The binder covers a long, mostly helical face of YmcA, a cell fate regulator from Loigolactobacillus. The face mixes leucines, isoleucines, valines and two tyrosines with charged and polar side chains. All structures and binding effects here are computed predictions, not measurements, and they may be mistaken.

Target sequence: MVEKSLMDQATRAALDHLVTLIQQDENIQNYQNIAAQVQGNQALDQLQADLKTTQKLIVNDQHYGKPKLAAQATKQADALKSQLEHHPLTQAYRNALSDANELITQITERLETTVNDDIQKEG

Starting 80-residue minibinder: MREEAIRYFEEMLREDPEIDEFERETFVRLFRRLFRSVKSERAQEALAEALERIFGAISPGFARFARYFRDFLDYLEENR

A model of the two together, with the target as the first chain:
């Protein structure tokens, strides 16, 4: 059985228009471009992959009650995070994310207000 | 408790290896704000639907966050 969305057709159209405007926004496009550069960077890819592997070891070592091994893996994860932080693209990525997040925050705040106001009128 | 459930999902976000390390803390803070600001189950569901459309258009990481937010709301409904 297919349930209808909580949004009517006019609301969906307005949301689709908003999505179009967001994708045209310069800060969103810059974020998308920088995120693609990070994904295509071999050194960053390797550092992130190594960090993921190390974080899985921490969870596994904690699960099997091996606190000394978990602490060792945590120190390794901290070193990998430091190497990520010193990579030249890291600052560009953090700045791009911060700029995009300002718009995202404004949009989500308006959505939060709108959904809270509309639903309170019904209840 | 609702506050305990929020901390549980924040910890899952902090530890999920599929989440990009550059975005992890941003998503933790966004999760905390969105859930605490929306007052009713219907408002949460409406927000989740809007987020899926909007964040799906931004990046795979934001799309994943929107699914996480939806999954969290489903968890709360099932455990009410």
């Amino acid at each position: 059985m297919v349930e209808k969305s909580l949004m009517d057709q006019a609301t969906r159209a307005a949301l689709d228009h908003l999505v179009t405007l967001i994708q045209q926004d310069e800060n969103i496009q810059n974020y998308q471009n920088i995120a693609a550069q990070v994904q295509g960077n071999q050194a960053l890819d390797q550092l992130q992959a190594d960090l993921k592997t190390t974080q899985k070891l921490i969870v596994n070592d904690q699960h099997y009650g091996k606190p000394k091994l978990a602490a060792q893996a945590t120190k390794q994860a901290d070193a990998l995070k430091s190497q990520l932080e010193h990579h030249p693209l890291t600052q560009a990525y953090r700045n791009a994310l911060s700029d995009a997040n300002e718009l995202i925050t404004q949009i989500t705040e308006r959505l939060e207000t709108t959904v809270n106001d509309d639903i309170q009128k019904e209840g | 408790m609702r506050e305990e459930a929020i901390r549980y999902f924040e910890e899952m976000l902090r530890e999920d290896p599929e989440i990009d390390e550059f975005e992890r803390e941003t998503f933790v803070r966004l999760f905390r704000r969105l859930f605490r600001s929306v007052k009713s189950e219907r408002a949460q569901e409406a927000l989740a639907e809007a987020l899926e459309r909007i964040f799906g258009a931004i990046s795979p990481g934001f799309a994943r966050f929107a699914r996480y937010f939806r999954d969290f709301l489903d968890y709360l409904e099932e455990n009410r």

Each round mutates the incumbent, the best design so far, and is compared with it. Mutations are always in the binder, and target residues are marked as such.

## Round 1

R33K+A57Q changes an arginine that hydrogen-bonds to target T108 and salt-bridges to target E112, and an alanine lying against target Q23. The pair is predicted to destabilize the complex. Q57 adds contacts with target V19 and Q23, but K33 trades both of the arginine's bonds for a bridge to target E109. Lysine may be less able to hold two partners at once.

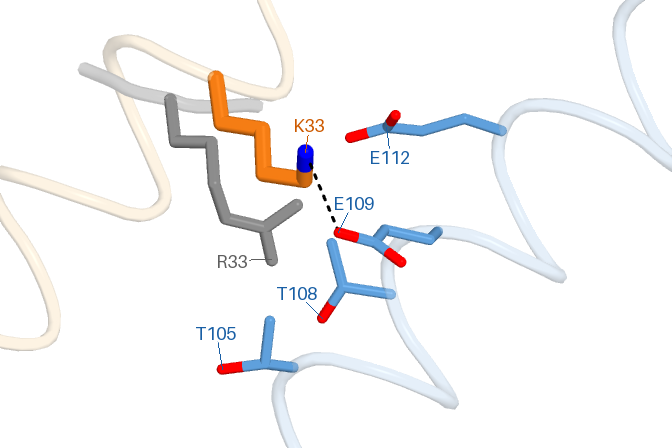
R33K near target T108, E109 and E112, with the old side chain gray, the new one orange and the target's residues blue. These views use one predicted model apiece and draw its polar contacts as dashes; only those that persist from model to model count as bonds in the text.

## Round 2

In E18N+L34T+A50E+A57R, E18 only grazes target K52, L34 rests on target T108 and E112, A50 on target L15 and L111, and A57 on target Q23. The predicted effect is destabilizing. E50 pairs with target R12 but puts a charge against the two leucines, a plausible cost. T34 also swaps its packing for a hydrogen bond to target E112.

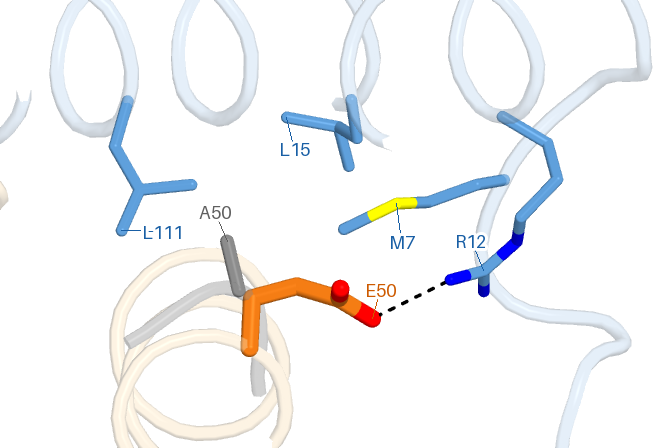
A50E with target M7, R12, L15 and L111.

## Round 3

E18K+A43V alters the marginal E18 and an alanine seated on target V115. This is predicted to destabilize the complex. K18 finds no lasting partner, and V43 meets target I119 in place of V115. The branched side chain may fit less well, and binder R33 loses its bond to target T108.

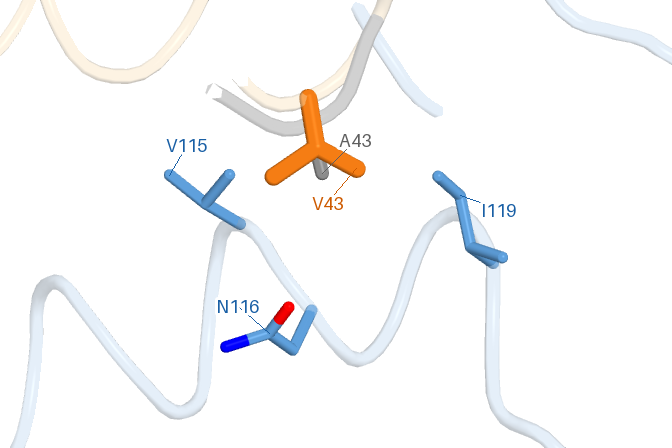
A43V near target V115, N116 and I119, with the old binder superimposed on the new pose.

## Round 4

E23R+A46V+R53K+A57E replaces E23, hydrogen-bonded to target Y31 and Y93; A46, on target V115; R53, bridged to target D16; and A57, beside target Q23. A less stable complex is predicted. R23 and K53 keep those polar links, V46 moves to target M7, and E57 bonds to target Q23. The contacts offer no clear cause, though binder R33 again lets go of target T108.

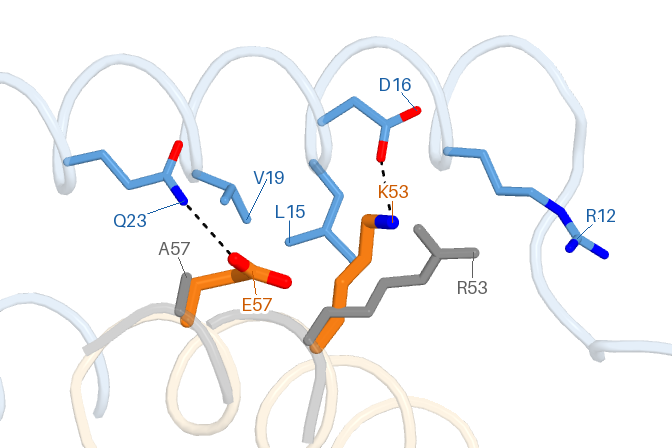
A57E and R53K with target L15, D16, V19 and Q23.

## Round 5

P17E+F22M changes a loop proline touching target K52 and K56, and a phenylalanine nestled among target V38, Q48, L84, T90 and Y93. Together they are predicted to destabilize the complex. E17 gains a salt bridge to target K56, but M22 retains only target T90 and Y93. Methionine probably fills this site less fully than the ring does.

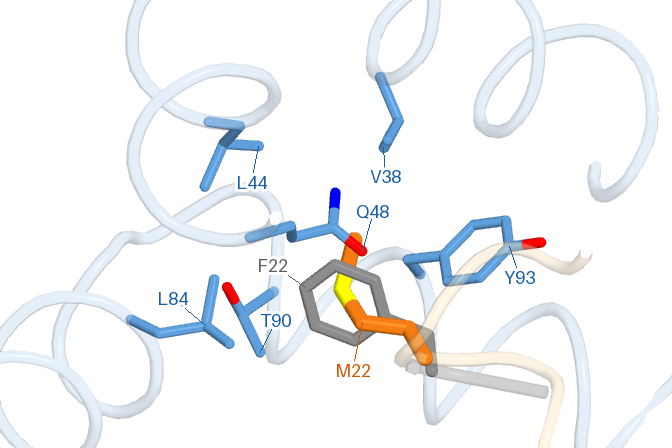
F22M among target V38, Q48, L84, T90 and Y93.

## Round 6

D20T+L34I+S37R+A50I involves D20, which skims target Q48 and Y93; L34, on target T108 and E112; S37, hydrogen-bonded to target E112; and A50, on target L15 and L111. The set is predicted to stabilize the complex and becomes the incumbent. T20 hydrogen-bonds to target Y93, R37 bridges to target E109, and I50 lies on target L111, while I34 makes little contact. A positive charge by the glutamates and more nonpolar bulk by the leucine could both help, but their shares cannot be separated.

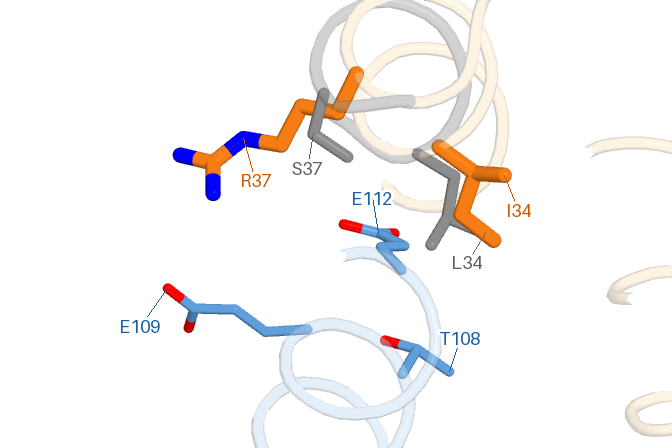
S37R and L34I with target T108, E109 and E112.

## Round 7

R24S+R37Y+R42F+R53K replaces four arginines: R24 brushes target Q55, R37 bridges to target E109, R42 lies on target I119, and R53 bridges to target D16. The prediction is a destabilized complex. K53 preserves its contacts, but S24 and F42 disengage and Y37 hardly reaches the target. Losing the charge at 37 beside an acidic patch is one likely contributor.

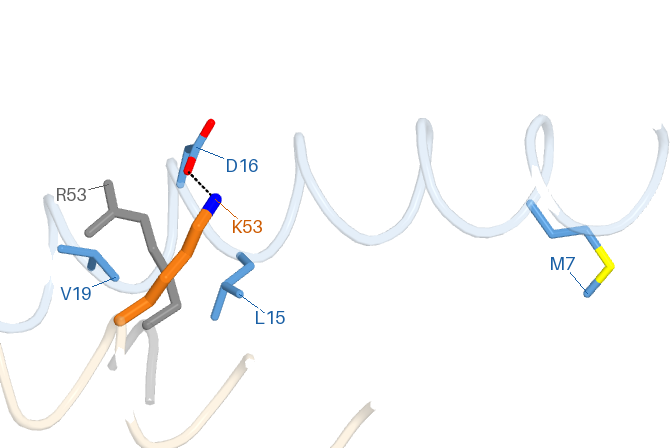
R53K with target L15, D16 and V19.

## Round 8

T26I+A46I changes a threonine against target L97 and N101, and an alanine that now only just reaches target V115. These mutations are predicted to stabilize the complex, and both join the incumbent. I26 keeps the same neighbours with a fully nonpolar side chain, while I46 spans target L6 and V115. Better burial of hydrophobic surface at either or both sites is the likely reason.

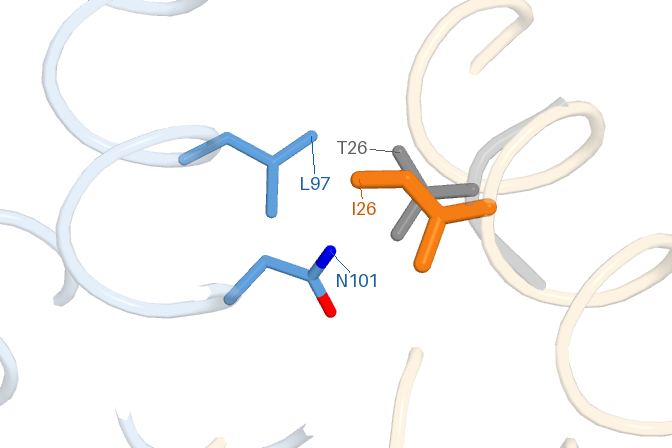
T26I against target L97 and N101.

## Round 9

In I19M+E23I+A43F+R53A, the backbone of I19 bonds to target K52, E23 bonds to target Y31 and Y93, A43 sits on target V115, and R53 bridges to target D16. Strong destabilization is predicted. The binder shifts, with M19 now on target L97, F43 reaching target I119, and A53 keeping only target L15. I23 cannot hydrogen-bond to the tyrosines, and binder T20 loses target Y93 too, so the collapse of this polar network may matter.

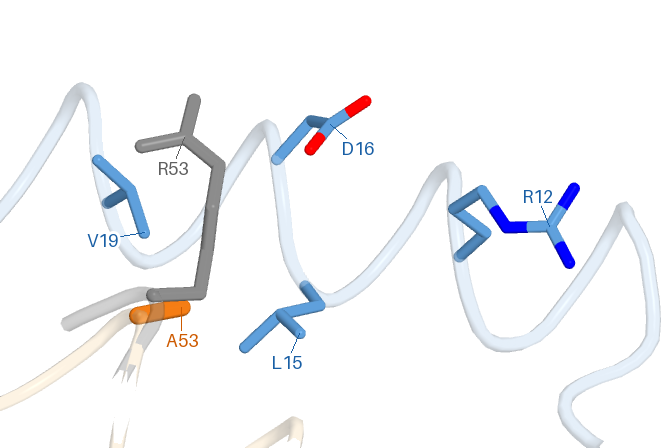
R53A with target L15, D16 and V19.

## Round 10

R14M+E21D+R33W+F55L changes R14, on target V59; E21, on target L51 and Q55; R33, bonded to target T108, E109 and E112; and F55, on target I104 and T108. The combination is predicted to destabilize the complex sharply. M14 and D21 largely withdraw, W33 packs without any of the arginine's polar bonds, and L55 keeps only target I104. Lost salt bridges and thinner packing probably add up.

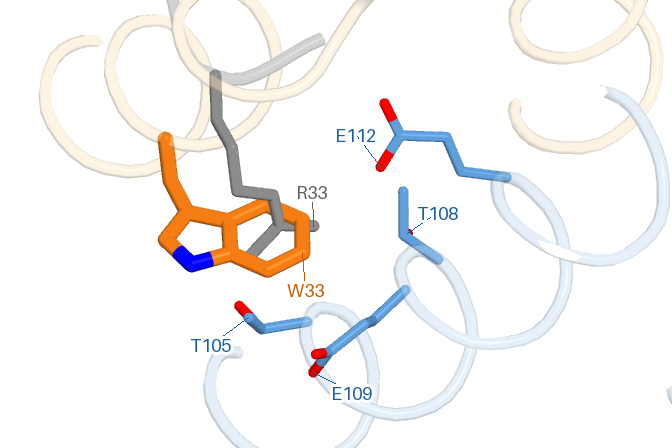
R33W with target T105, T108, E109 and E112.

## Round 11

R14Y+R33M+R42H+I58Y alters R14 and R33, with the same partners, plus R42, bridged to target E122, and I58, enclosed by target I22, Y31 and I104. The complex is predicted to be greatly destabilized. No reliable binding arrangement emerges, so the new contacts are unknown. Tyrosine may be too large for the site at 58, and two salt-bridging arginines go at the same time.

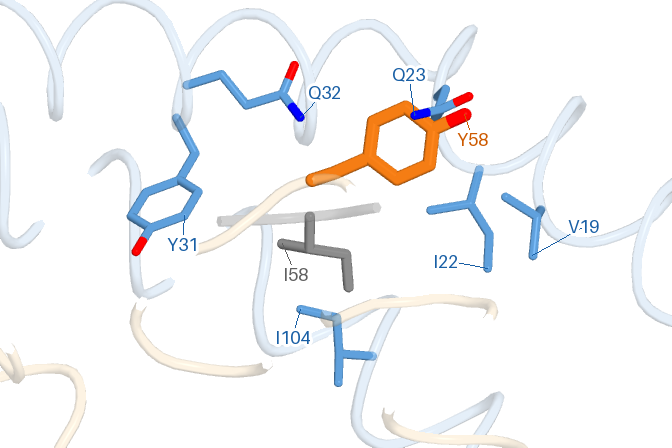
I58Y near target I22, Y31, Q32 and I104, with the variant superimposed on the earlier design's pose.

## Round 12

E21D+R53V shortens E21, which contacts target L51 and Q55, and R53, which lies across target L15 and V19 and bridges to target D16. Predicted stability is essentially unchanged, and the incumbent stays. D21 leaves the interface and V53 keeps only target L15. This suggests that the lost polar bonds are dispensable, and that E21D alone is unlikely to explain round 10.

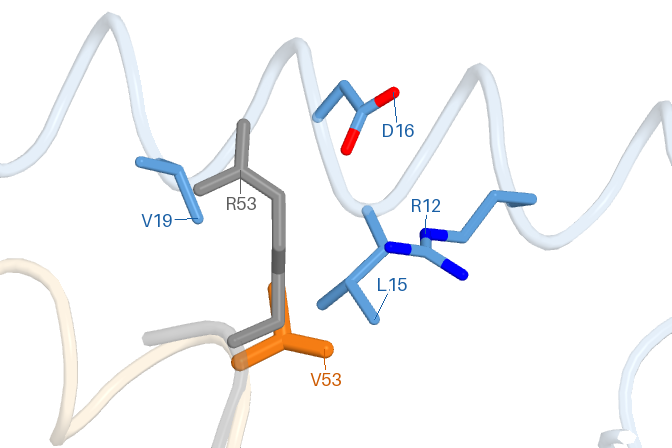
R53V with target L15, D16 and V19.

## Round 13

L13E+R14M+R37N+S59W replaces L13, at the fringe of target K52; R14, on target V59; R37, now bonded to target E112 and T113; and S59, hydrogen-bonded to target Y31. A large destabilization is predicted. E13 and M14 have no stable partners, and N37 keeps only a backbone bond to target N116. W59 spreads from target Y31 to Q39, but binder T20 loses target Y93 and binder E23 loses target Y31, so the big ring may disturb the tyrosine network.

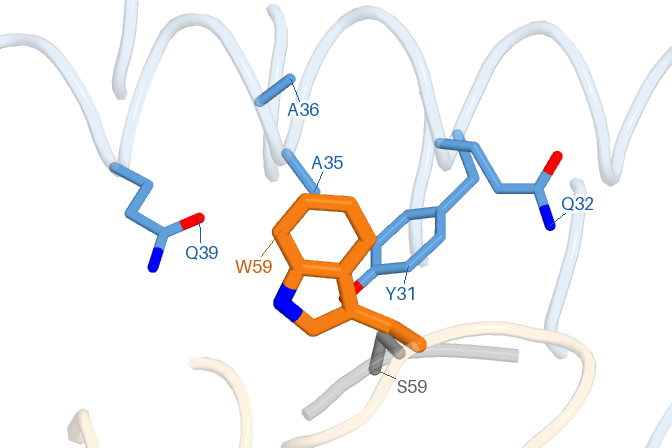
S59W with target Y31, Q32, A35, A36 and Q39.

## Round 14

E15P+D16K+L47M+R53E changes three light contacts (E15 with target K56, D16 with target K52, L47 with target L111 and E112) and R53, the partner of target D16. This set is predicted to destabilize the complex. M47 packs more widely and E53 pairs with target R12, but E53 also sits near the negative target D16. Since valine is tolerated at 53, repulsion is a likelier cost than the missing bridge, and proline at 15 may strain the first helix.

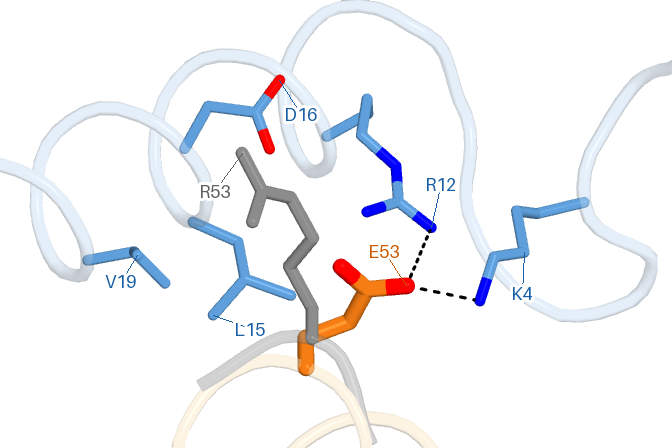
R53E with target R12, L15 and D16.

## Round 15

R42K+I54K puts lysines in place of R42, which meets target I119 and E122, and I54, which rests on target L15 and I22. The predicted result is severe destabilization, with no dependable placement of the binder. R42K conserves charge, so suspicion falls on I54K, which would bury a charge among hydrophobic side chains.

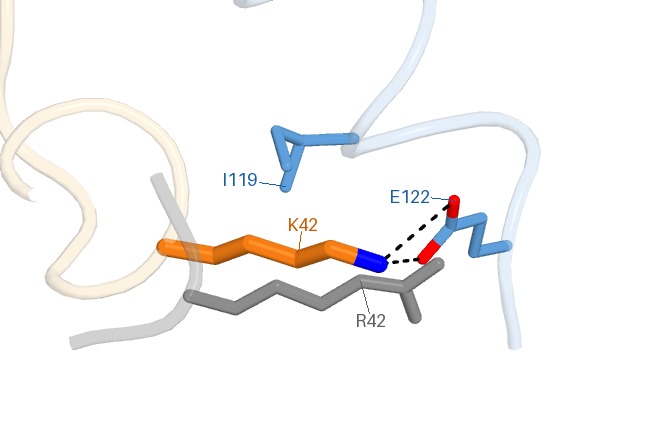
R42K beside target I119 and E122.

## Round 16

L13E+T20S+I34W+L47I involves the peripheral L13; T20, bonded to target Y93; I34, on target E112; and L47, just reaching target L111 and E112. These are predicted to destabilize the complex markedly. S20 keeps the tyrosine, W34 adds target T108, and I47 touches target E112 and V115, so the contacts explain little. The tryptophan may crowd the site, or E13 may unsettle the binder's own fold.

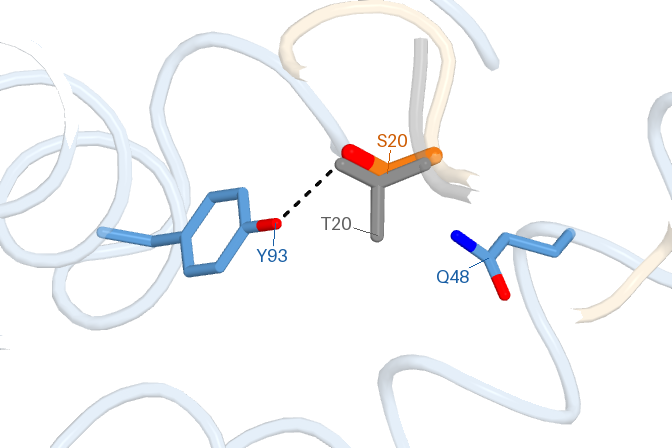
T20S with target Q48 and Y93.

## Round 17

I34L+V38L+E45I+I54K changes I34 and V38, both on target E112; E45, which grazes target L6; and I54, on target L15 and I22. Heavy destabilization of the complex is predicted, and the binder finds no trustworthy position. I54K is the only mutation shared with round 15, which strengthens the case against a buried lysine without isolating it.

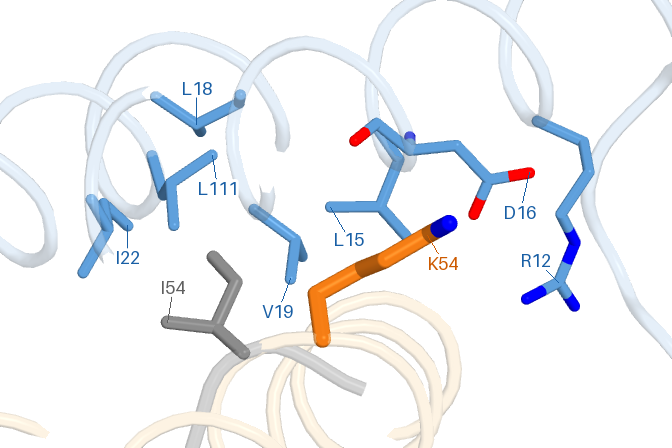
I54K near target L15, L18, V19 and I22, with the variant superimposed on the earlier design's pose.

## The best design

The round 8 design is the best overall. It carries D20T+T26I+L34I+S37R+A46I+A50I and is predicted to form a far more stable complex than the start, with a confidently modelled interface.

Final sequence: MREEAIRYFEEMLREDPEITEFEREIFVRLFRRIFRRVKSERAQEILAEILERIFGAISPGFARFARYFRDFLDYLEENR

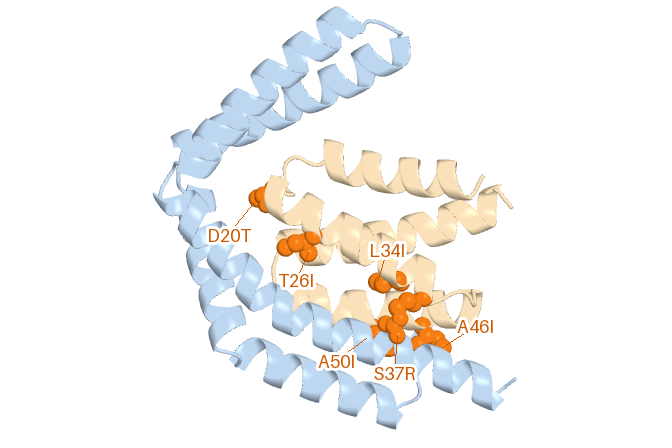
The whole final complex, with the target pale blue, the binder pale orange and side chains that differ from the start as orange spheres.

## What this target wants

The predictions favor nonpolar side chains along the target's hydrophobic strip. Binder I46, I50 and I54 cover target L6, M7, L15, I22, L111 and V115, while binder I26, F55, I58 and F62 cover target Y31, L97 and I104. Binder F22 adds a ring against target T90 and Y93.

Around that core, they favor arginines at binder 33 and 37 facing target E109 and E112, and hydrogen-bonding side chains at binder 20, 23 and 59 for target Y31 and Y93. Binder 43 and 57 fare best as alanine, while 21 and 53 appear more forgiving.

They disfavor charge at binder 50 and especially 54, an acid at 53 beside target D16, and bulky aromatics at 33, 34, 43, 58 and 59. Because every round combines mutations, each of these preferences remains an inference.